# Mutating a nanobody against Dyella RaiA

The target was the ribosome-associated translation inhibitor RaiA from Dyella. The site lay along its N-terminal strand, the following loop and the neighboring helix.

Target sequence: MSFLIEVSFLDMRPSKALYEDISRHALQLEHFAPTLTDCRITVRHTEARHRTGNHYRVLARVSLPGAQFEARRETGNDTHADVHVAVRDTFAALRRQLQDFLQVRRGEVKHHERPDAR

Starting nanobody: QVQLVETGGGLVQTGGSLRLSCKASGRIFSIILMGWFRQAPGKERDFVAKIWWSDGDTTYADSVKGRFTISRDNASNMVYLLMNNLKPEDTAVYYCAALAYDEVGRTTYQPFKYWGQGTQVTVSS

Modelled complex:
Amino acid sequence: MSFLIEVSFLDMRPSKALYEDISRHALQLEHFAPTLTDCRITVRHTEARHRTGNHYRVLARVSLPGAQFEARRETGNDTHADVHVAVRDTFAALRRQLQDFLQVRRGEVKHHERPDAR
Amino acid sequence: QVQLVETGGGLVQTGGSLRLSCKASGRIFSIILMGWFRQAPGKERDFVAKIWWSDGDTTYADSVKGRFTISRDNASNMVYLLMNNLKPEDTAVYYCAALAYDEVGRTTYQPFKYWGQGTQVTVSS
């Protein structure tokens, strides 16, 4: 009945803005897939050798009964490092994996309307 | 760590209004979301309303839309529930709840990690 969100920051200080951004994405994902039991996100900072800034890696894992999915993204191609874009793209990848998994199950089960208030 | 304390419950007649308050205190790294739930005697606890802390975005249960308003004051770590046009079916214990990260970076949703003790609201016919 609970959904655990765990956020780890490696080689960087915790960020209130990232906690909020990650939480919005995680809760949107849980709303889409209410059987999720946990979402674990790691944001790692590394120094780019380029003069323009910082490099971030985002790894996320979600679990539900009988299944687990991962996605990862980096701030990547020398556009200003925007860790929020990497977070967005990571959760988009998880959503696609969950959609594919759940559509197989929907072929066996009716559309789920939950009585939960959101 | 984080403590939530509700105030403002009481007895009110049908059609009346009440305003609930909840103060979050203690060691808080980041409040993300606060909300209100209620539990009537013999019933399960139901969602009432929630508000995102940074931008004030709100969500309401269908049964209270247009009658209840959730709001917050970031500076004081307060969340409020203004309840207008109260009906006997609104009678319940109202609980404040929060999604907030501690220093380890963990939180939970449904149930929220932090809960108040509850405040009784009774709407008489």

Numbering is sequential along each chain and follows no antibody scheme. All structures and outcomes were computational predictions, untested by experiment.

In the starting model, CDR3 paired with the target strand, making backbone hydrogen bonds from G105, T107, Y109 and Q110 to target V7, I5, F3 and S2, respectively. CDR1 met the loop and helix, while CDR2 lay farther along the helix, around target R24.

## 1. Q110I

Predicted binding was reduced by Q110I. This CDR3 glutamine had made a backbone hydrogen bond with target S2, and the mutant could not be placed reliably. Isoleucine has the same backbone groups, so that contact alone did not explain the loss. The starting design remained the parent.

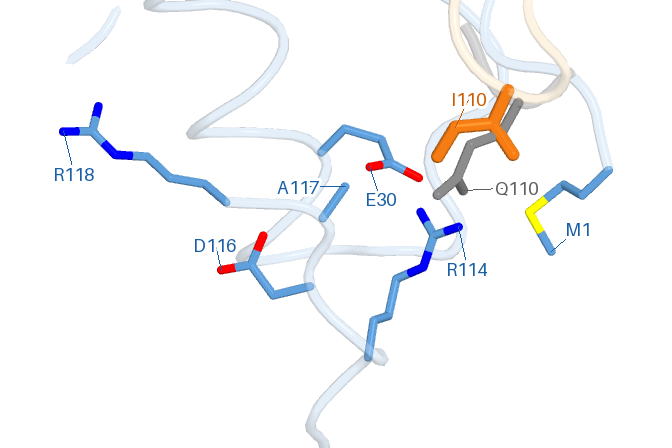
Q110I with target M1, E30, R114 and D116 to R118, showing the old side chain in gray, the new in orange and target residues in blue. Only one of the repeated predictions is pictured each time, with dashes for its possible hydrogen bonds; some don't hold up in repeat predictions, and the text doesn't count them.

## 2. D102S+R106L+Y109M

With D102S+R106L+Y109M, predicted binding was weaker, and the parent stayed. In CDR3, L106 lost arginine's salt bridge to target E6. Binder Y109 had rested against target F3, L27 and E30, whereas methionine only grazed the strand. Position 102 made no consistent contact either way.

Binder Y101 and T107 also lost packing against the strand. New contacts elsewhere, including a salt bridge from binder D57 to target R24, apparently failed to compensate.

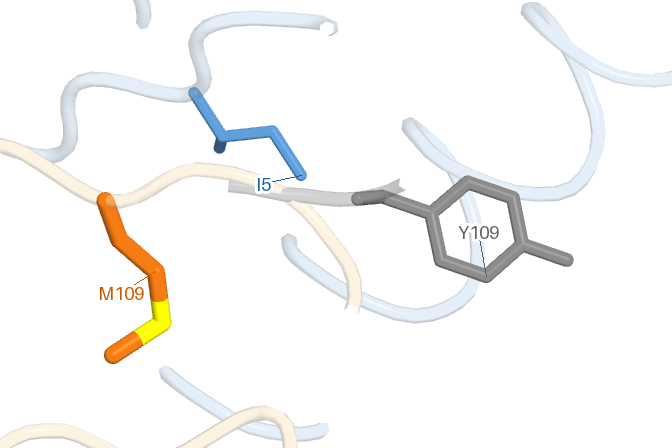
Y109M beside target I5, with the old binder superimposed on the new pose.

## 3. D55P+G105T

D55P+G105T was expected to reduce affinity sharply and was dropped. D55 in CDR2 had formed a salt bridge with target R24, and binder G105 had paired with target V7. No dependable binding mode emerged. Proline restricts the backbone and threonine adds a branched side chain where glycine had none, so either could have distorted its loop.

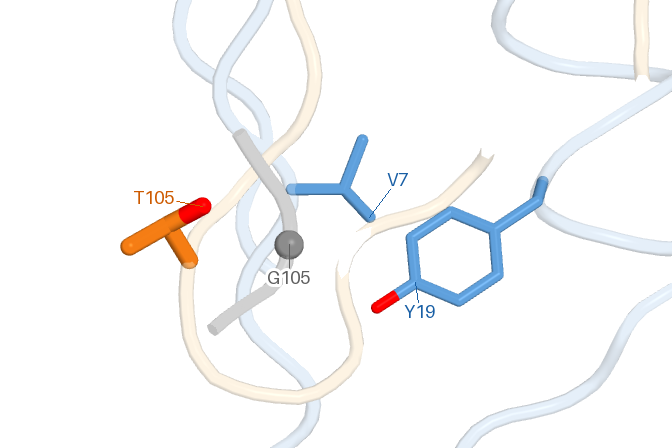
G105T superimposed on the parent's pose, with target V7 and Y19.

## 4. W52V+Y109N+Q110H

Predicted binding was much weaker with W52V+Y109N+Q110H, which was discarded. Binder W52 had covered target R24 and L27, binder Y109 had also reached L27, and binder Q110 had paired with target S2. Stripping two aromatic rings from the helix was a plausible cause, although the mutant's placement was uncertain and the mutations were not separated.

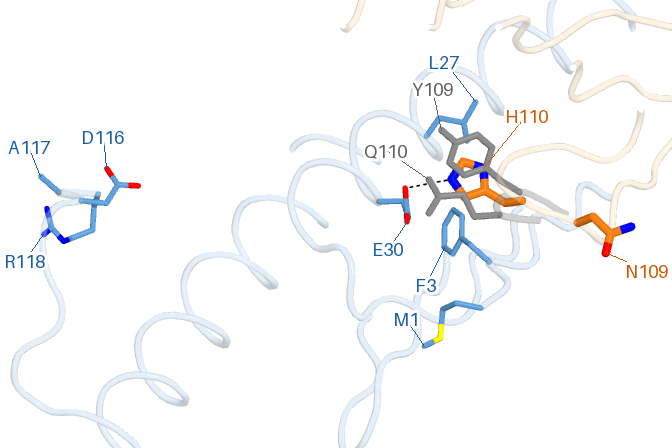
Q110H and Y109N among target residues including M1, F3, L27 and E30.

## 5. D55T+R106Y+T107H

The combination D55T+R106Y+T107H reduced predicted binding, leaving the parent in place. It removed the charges behind the salt bridges to target R24 and E6, and put a larger ring where binder T107 had fitted against target I5. Any of these might have mattered, but the model offered no trustworthy new contacts.

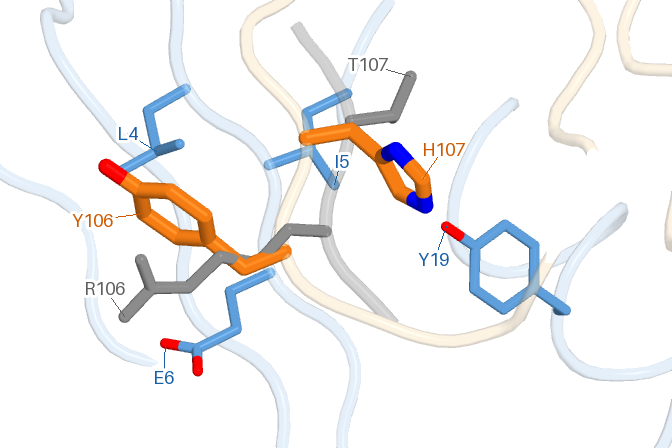
R106Y and T107H with target L4, I5, E6 and Y19.

## 6. T59S+Y101R+G105R

T59S+Y101R+G105R greatly reduced predicted binding and was not kept. T59 in CDR2 had only brushed target R118, but Y101 in CDR3 had nestled against target I5, V7 and Y19 and hydrogen-bonded to S23. The mutant had no well-defined position, perhaps because two arginines suited this largely nonpolar patch poorly.

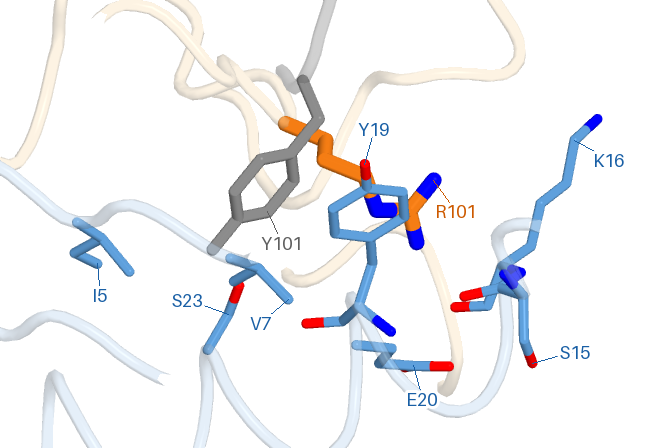
Y101R overlaid on the parent's pose, near target I5, V7, Y19 and S23.

## 7. F29S

Predicted binding was greatly improved by F29S, and this design became the parent. The CDR1 phenylalanine had leaned on target P14 and Y19; serine instead made a hydrogen bond to target K16 involving the backbone. Binder I31 gained a similar bond to K16, binder W52 added packing against target S23, and binder D57 formed a salt bridge with target R24. Removing the ring probably let CDR1 and CDR2 settle more snugly onto the helix.

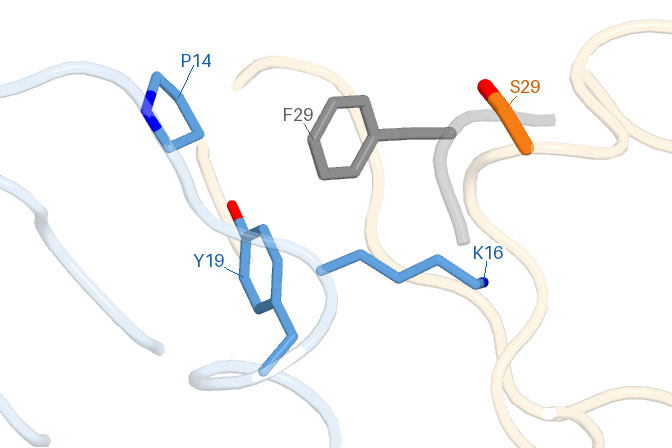
F29S beside target P14, K16 and Y19.

## 8. I32L+L99E

With I32L+L99E, predicted binding was far weaker, so both were dropped. Binder I32 had packed against target Y19 and E20, while binder L99 had lightly touched target S23 and L27. The new complex could not be modelled with confidence. A carboxylate near the nonpolar L27 may have been costly, as may the altered branching at binder position 32.

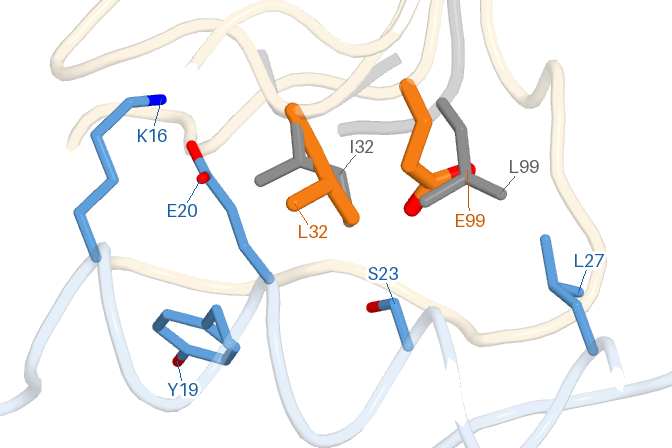
I32L and L99E overlaid on the parent's pose, with target K16, Y19, E20, S23 and L27.

## 9. S29N

S29N left predicted binding essentially unchanged, and serine was retained. Asparagine preserved the backbone hydrogen bond to target K16, suggesting that either compact polar residue fitted. A close approach between like charges, binder R106 and target R40, disappeared without evident benefit.

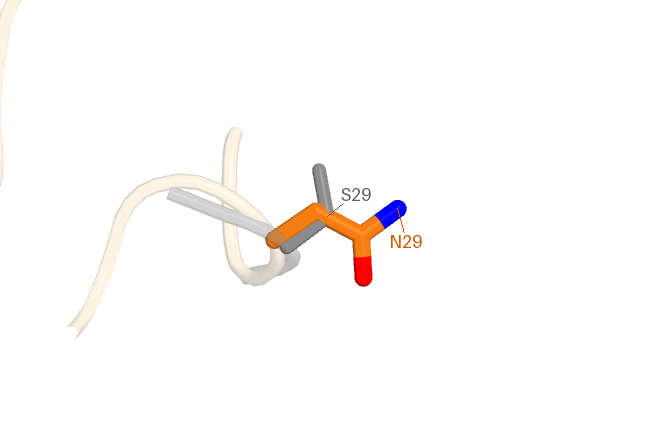
S29N, with no target residue near enough to be drawn.

## 10. S29Y

S29Y was expected to reduce affinity greatly, so serine again stayed. The parent's bond to target K16 gave way to an uncertain placement of the whole nanobody. Alongside phenylalanine, serine and asparagine, this suggested that aromatic bulk at binder position 29 hindered CDR1's approach.

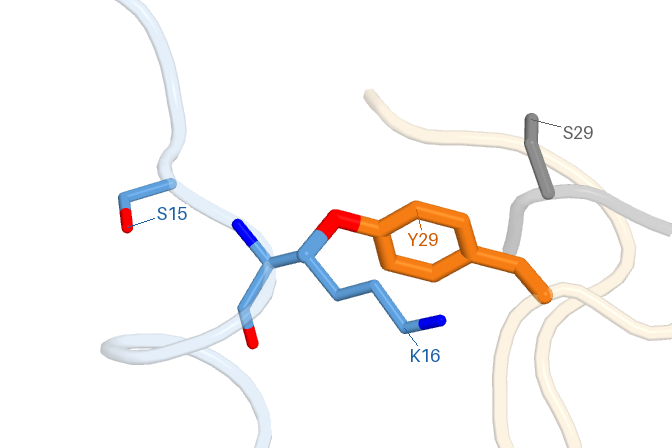
S29Y beside target S15 and K16.

## 11. Y101F+G105A+Q110R

Predicted binding was stronger with Y101F+G105A+Q110R, and all three joined F29S in the parent. The nanobody shifted, moving CDR3's pairing two residues along the target strand: binder A105 bonded to target F9 instead of V7, and binder T107 to target V7 instead of I5.

Binder F101, lacking the hydroxyl for target S23, left target I5 and V7 for P14, S15 and K16 while keeping Y19. Binder R110 packed against target L4 in place of glutamine's backbone bond to S2. Binder I31 lost its bond to target K16, but I32 gained packing there, as did binder E103 on target P14. The new register may have fitted better, though no single mutation could be credited.

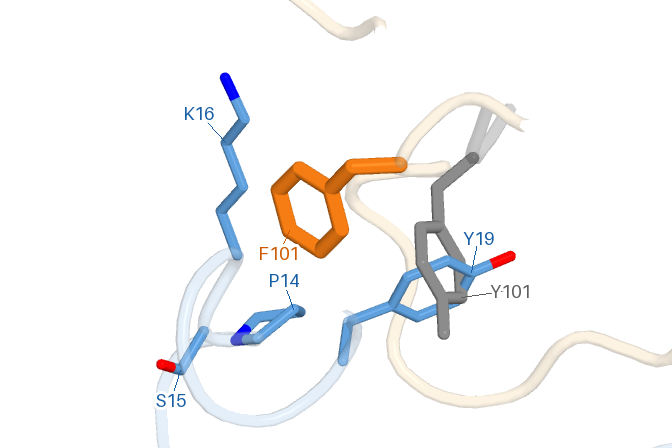
Y101F with target P14, S15, K16 and Y19, the old binder superimposed on the new pose.

## 12. D55Q

Predicted binding was about the same after D55Q, which was not adopted. The binder's aspartate had formed a salt bridge with target R24 but also sat near the negative target E20. Glutamine only skimmed both, and binder S54 gained a backbone hydrogen bond to E20. Lost attraction and relieved repulsion may have roughly cancelled.

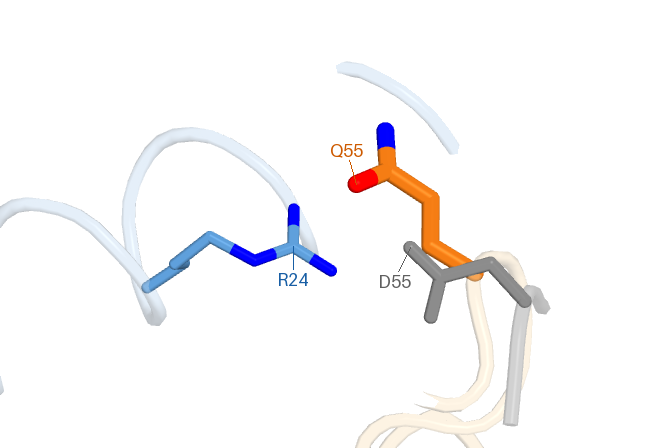
D55Q beside target R24.

## 13. S30N

S30N made no appreciable difference to predicted binding, and the parent stood. Both residues made only glancing contact with target K16, consistent with a peripheral CDR1 position. Binder S54 gained a hydrogen bond to target R24, while binder E103 lost its packing on target P14.

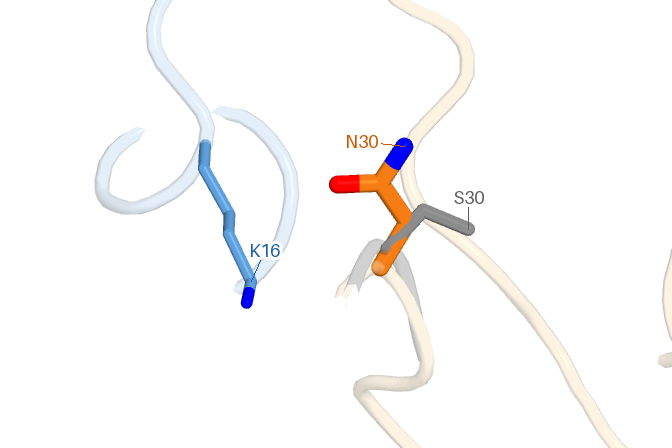
S30N beside target K16.

## 14. I28T+K113Q

I28T+K113Q was expected to enhance affinity, and both mutations were carried forward. Neither position 28 in CDR1 nor 113 in CDR3 touched the target consistently, before or after. The pair removed a hydrophobic side chain and a positive charge, but the contacts did not explain the gain.

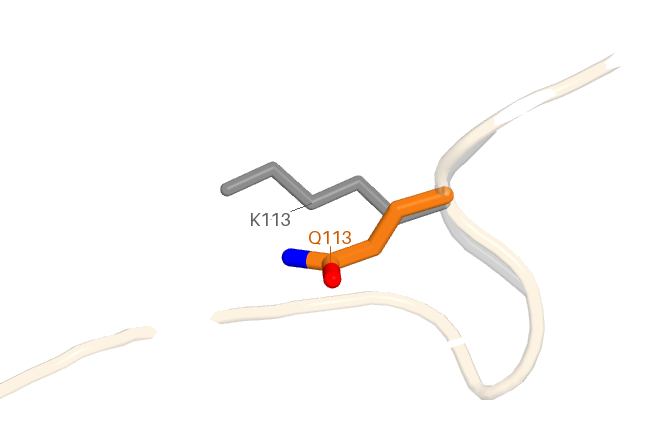
K113Q, with no target residue close enough to show.

## 15. S29D+L33F+F101D

Predicted binding was severely reduced by S29D+L33F+F101D, which was discarded. Binder S29 had bonded to target K16, binder L33 had grazed target L27, and binder F101 had covered target P14 to K16 and Y19. No reliable arrangement replaced these contacts. Exchanging a packed ring for a carboxylate was a likely liability, though the other mutations may have contributed.

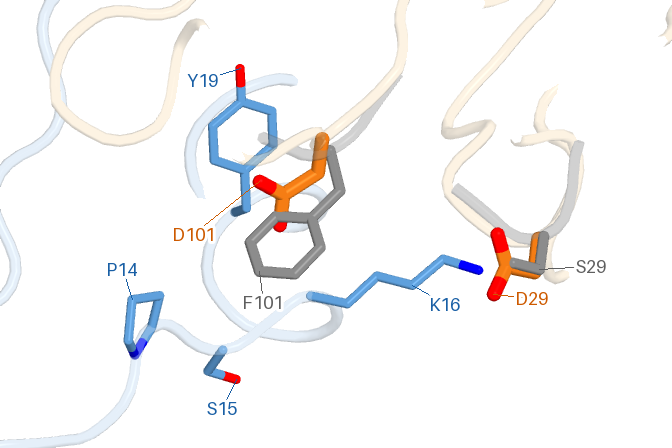
F101D and S29D overlaid on the parent's pose, with target P14, S15, K16 and Y19.

## 16. S30T+I32Q+A100I

With S30T+I32Q+A100I, predicted binding was weaker, and the parent was kept. Binder T30 still only brushed target K16. Binder Q32 retained packing against target K16, Y19 and E20 and added a hydrogen bond to the K16 backbone. Binder I100 made a backbone hydrogen bond to target Y19, which alanine had scarcely touched. The cost of burying a polar amide or accommodating extra bulk may have outweighed the new bonds.

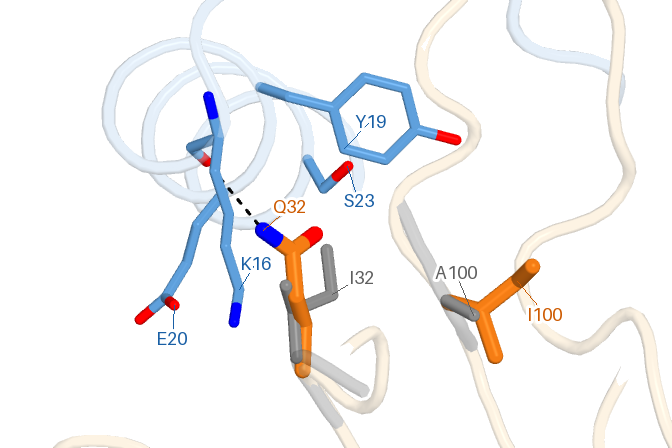
I32Q and A100I with target K16, Y19, E20 and S23.

## What this target wants

The best design came from step 14 and carried I28T+F29S+Y101F+G105A+Q110R+K113Q. Its interface was confidently modelled, and its predicted binding was far stronger than the starting nanobody's.

Final sequence: QVQLVETGGGLVQTGGSLRLSCKASGRTSSIILMGWFRQAPGKERDFVAKIWWSDGDTTYADSVKGRFTISRDNASNMVYLLMNNLKPEDTAVYYCAALAFDEVARTTYRPFQYWGQGTQVTVSS

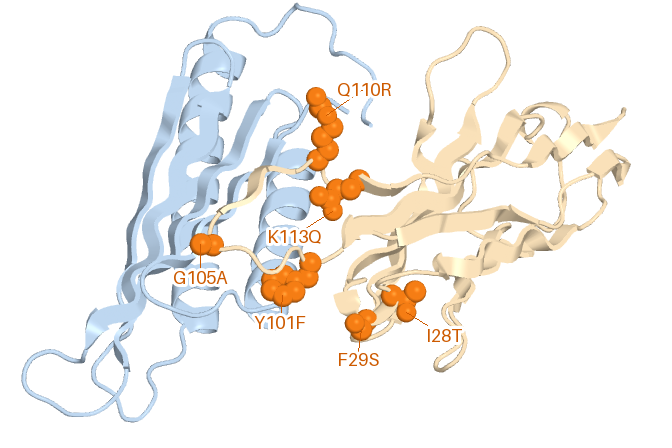
The final complex, with the target pale blue, the binder pale orange and side chains that differ from the start as orange spheres.

The predictions favored a CDR3 paired with the target strand, with binder A105, T107 and Y109 bonded to the backbone of target F9, V7 and I5. Aromatic and aliphatic side chains supplied much of the packing: binder I32, F101 and Y109 around target Y19, and binder W52 along the helix toward target L27. Complementary charges flanked them, with binder R106 meeting target E6 and binder D55 and D57 meeting target R24, although glutamine served about equally at 55.

The clearest single preference was for a compact, neutral polar residue at binder position 29, near target K16, where aromatic rings were disfavored. The predictions also argued against isoleucine at binder position 110 in the starting pose. Less certainly, since the mutations came in groups, they argued against removing the binder's aromatics at 52, 101 and 109 or placing charges against the target's nonpolar patches.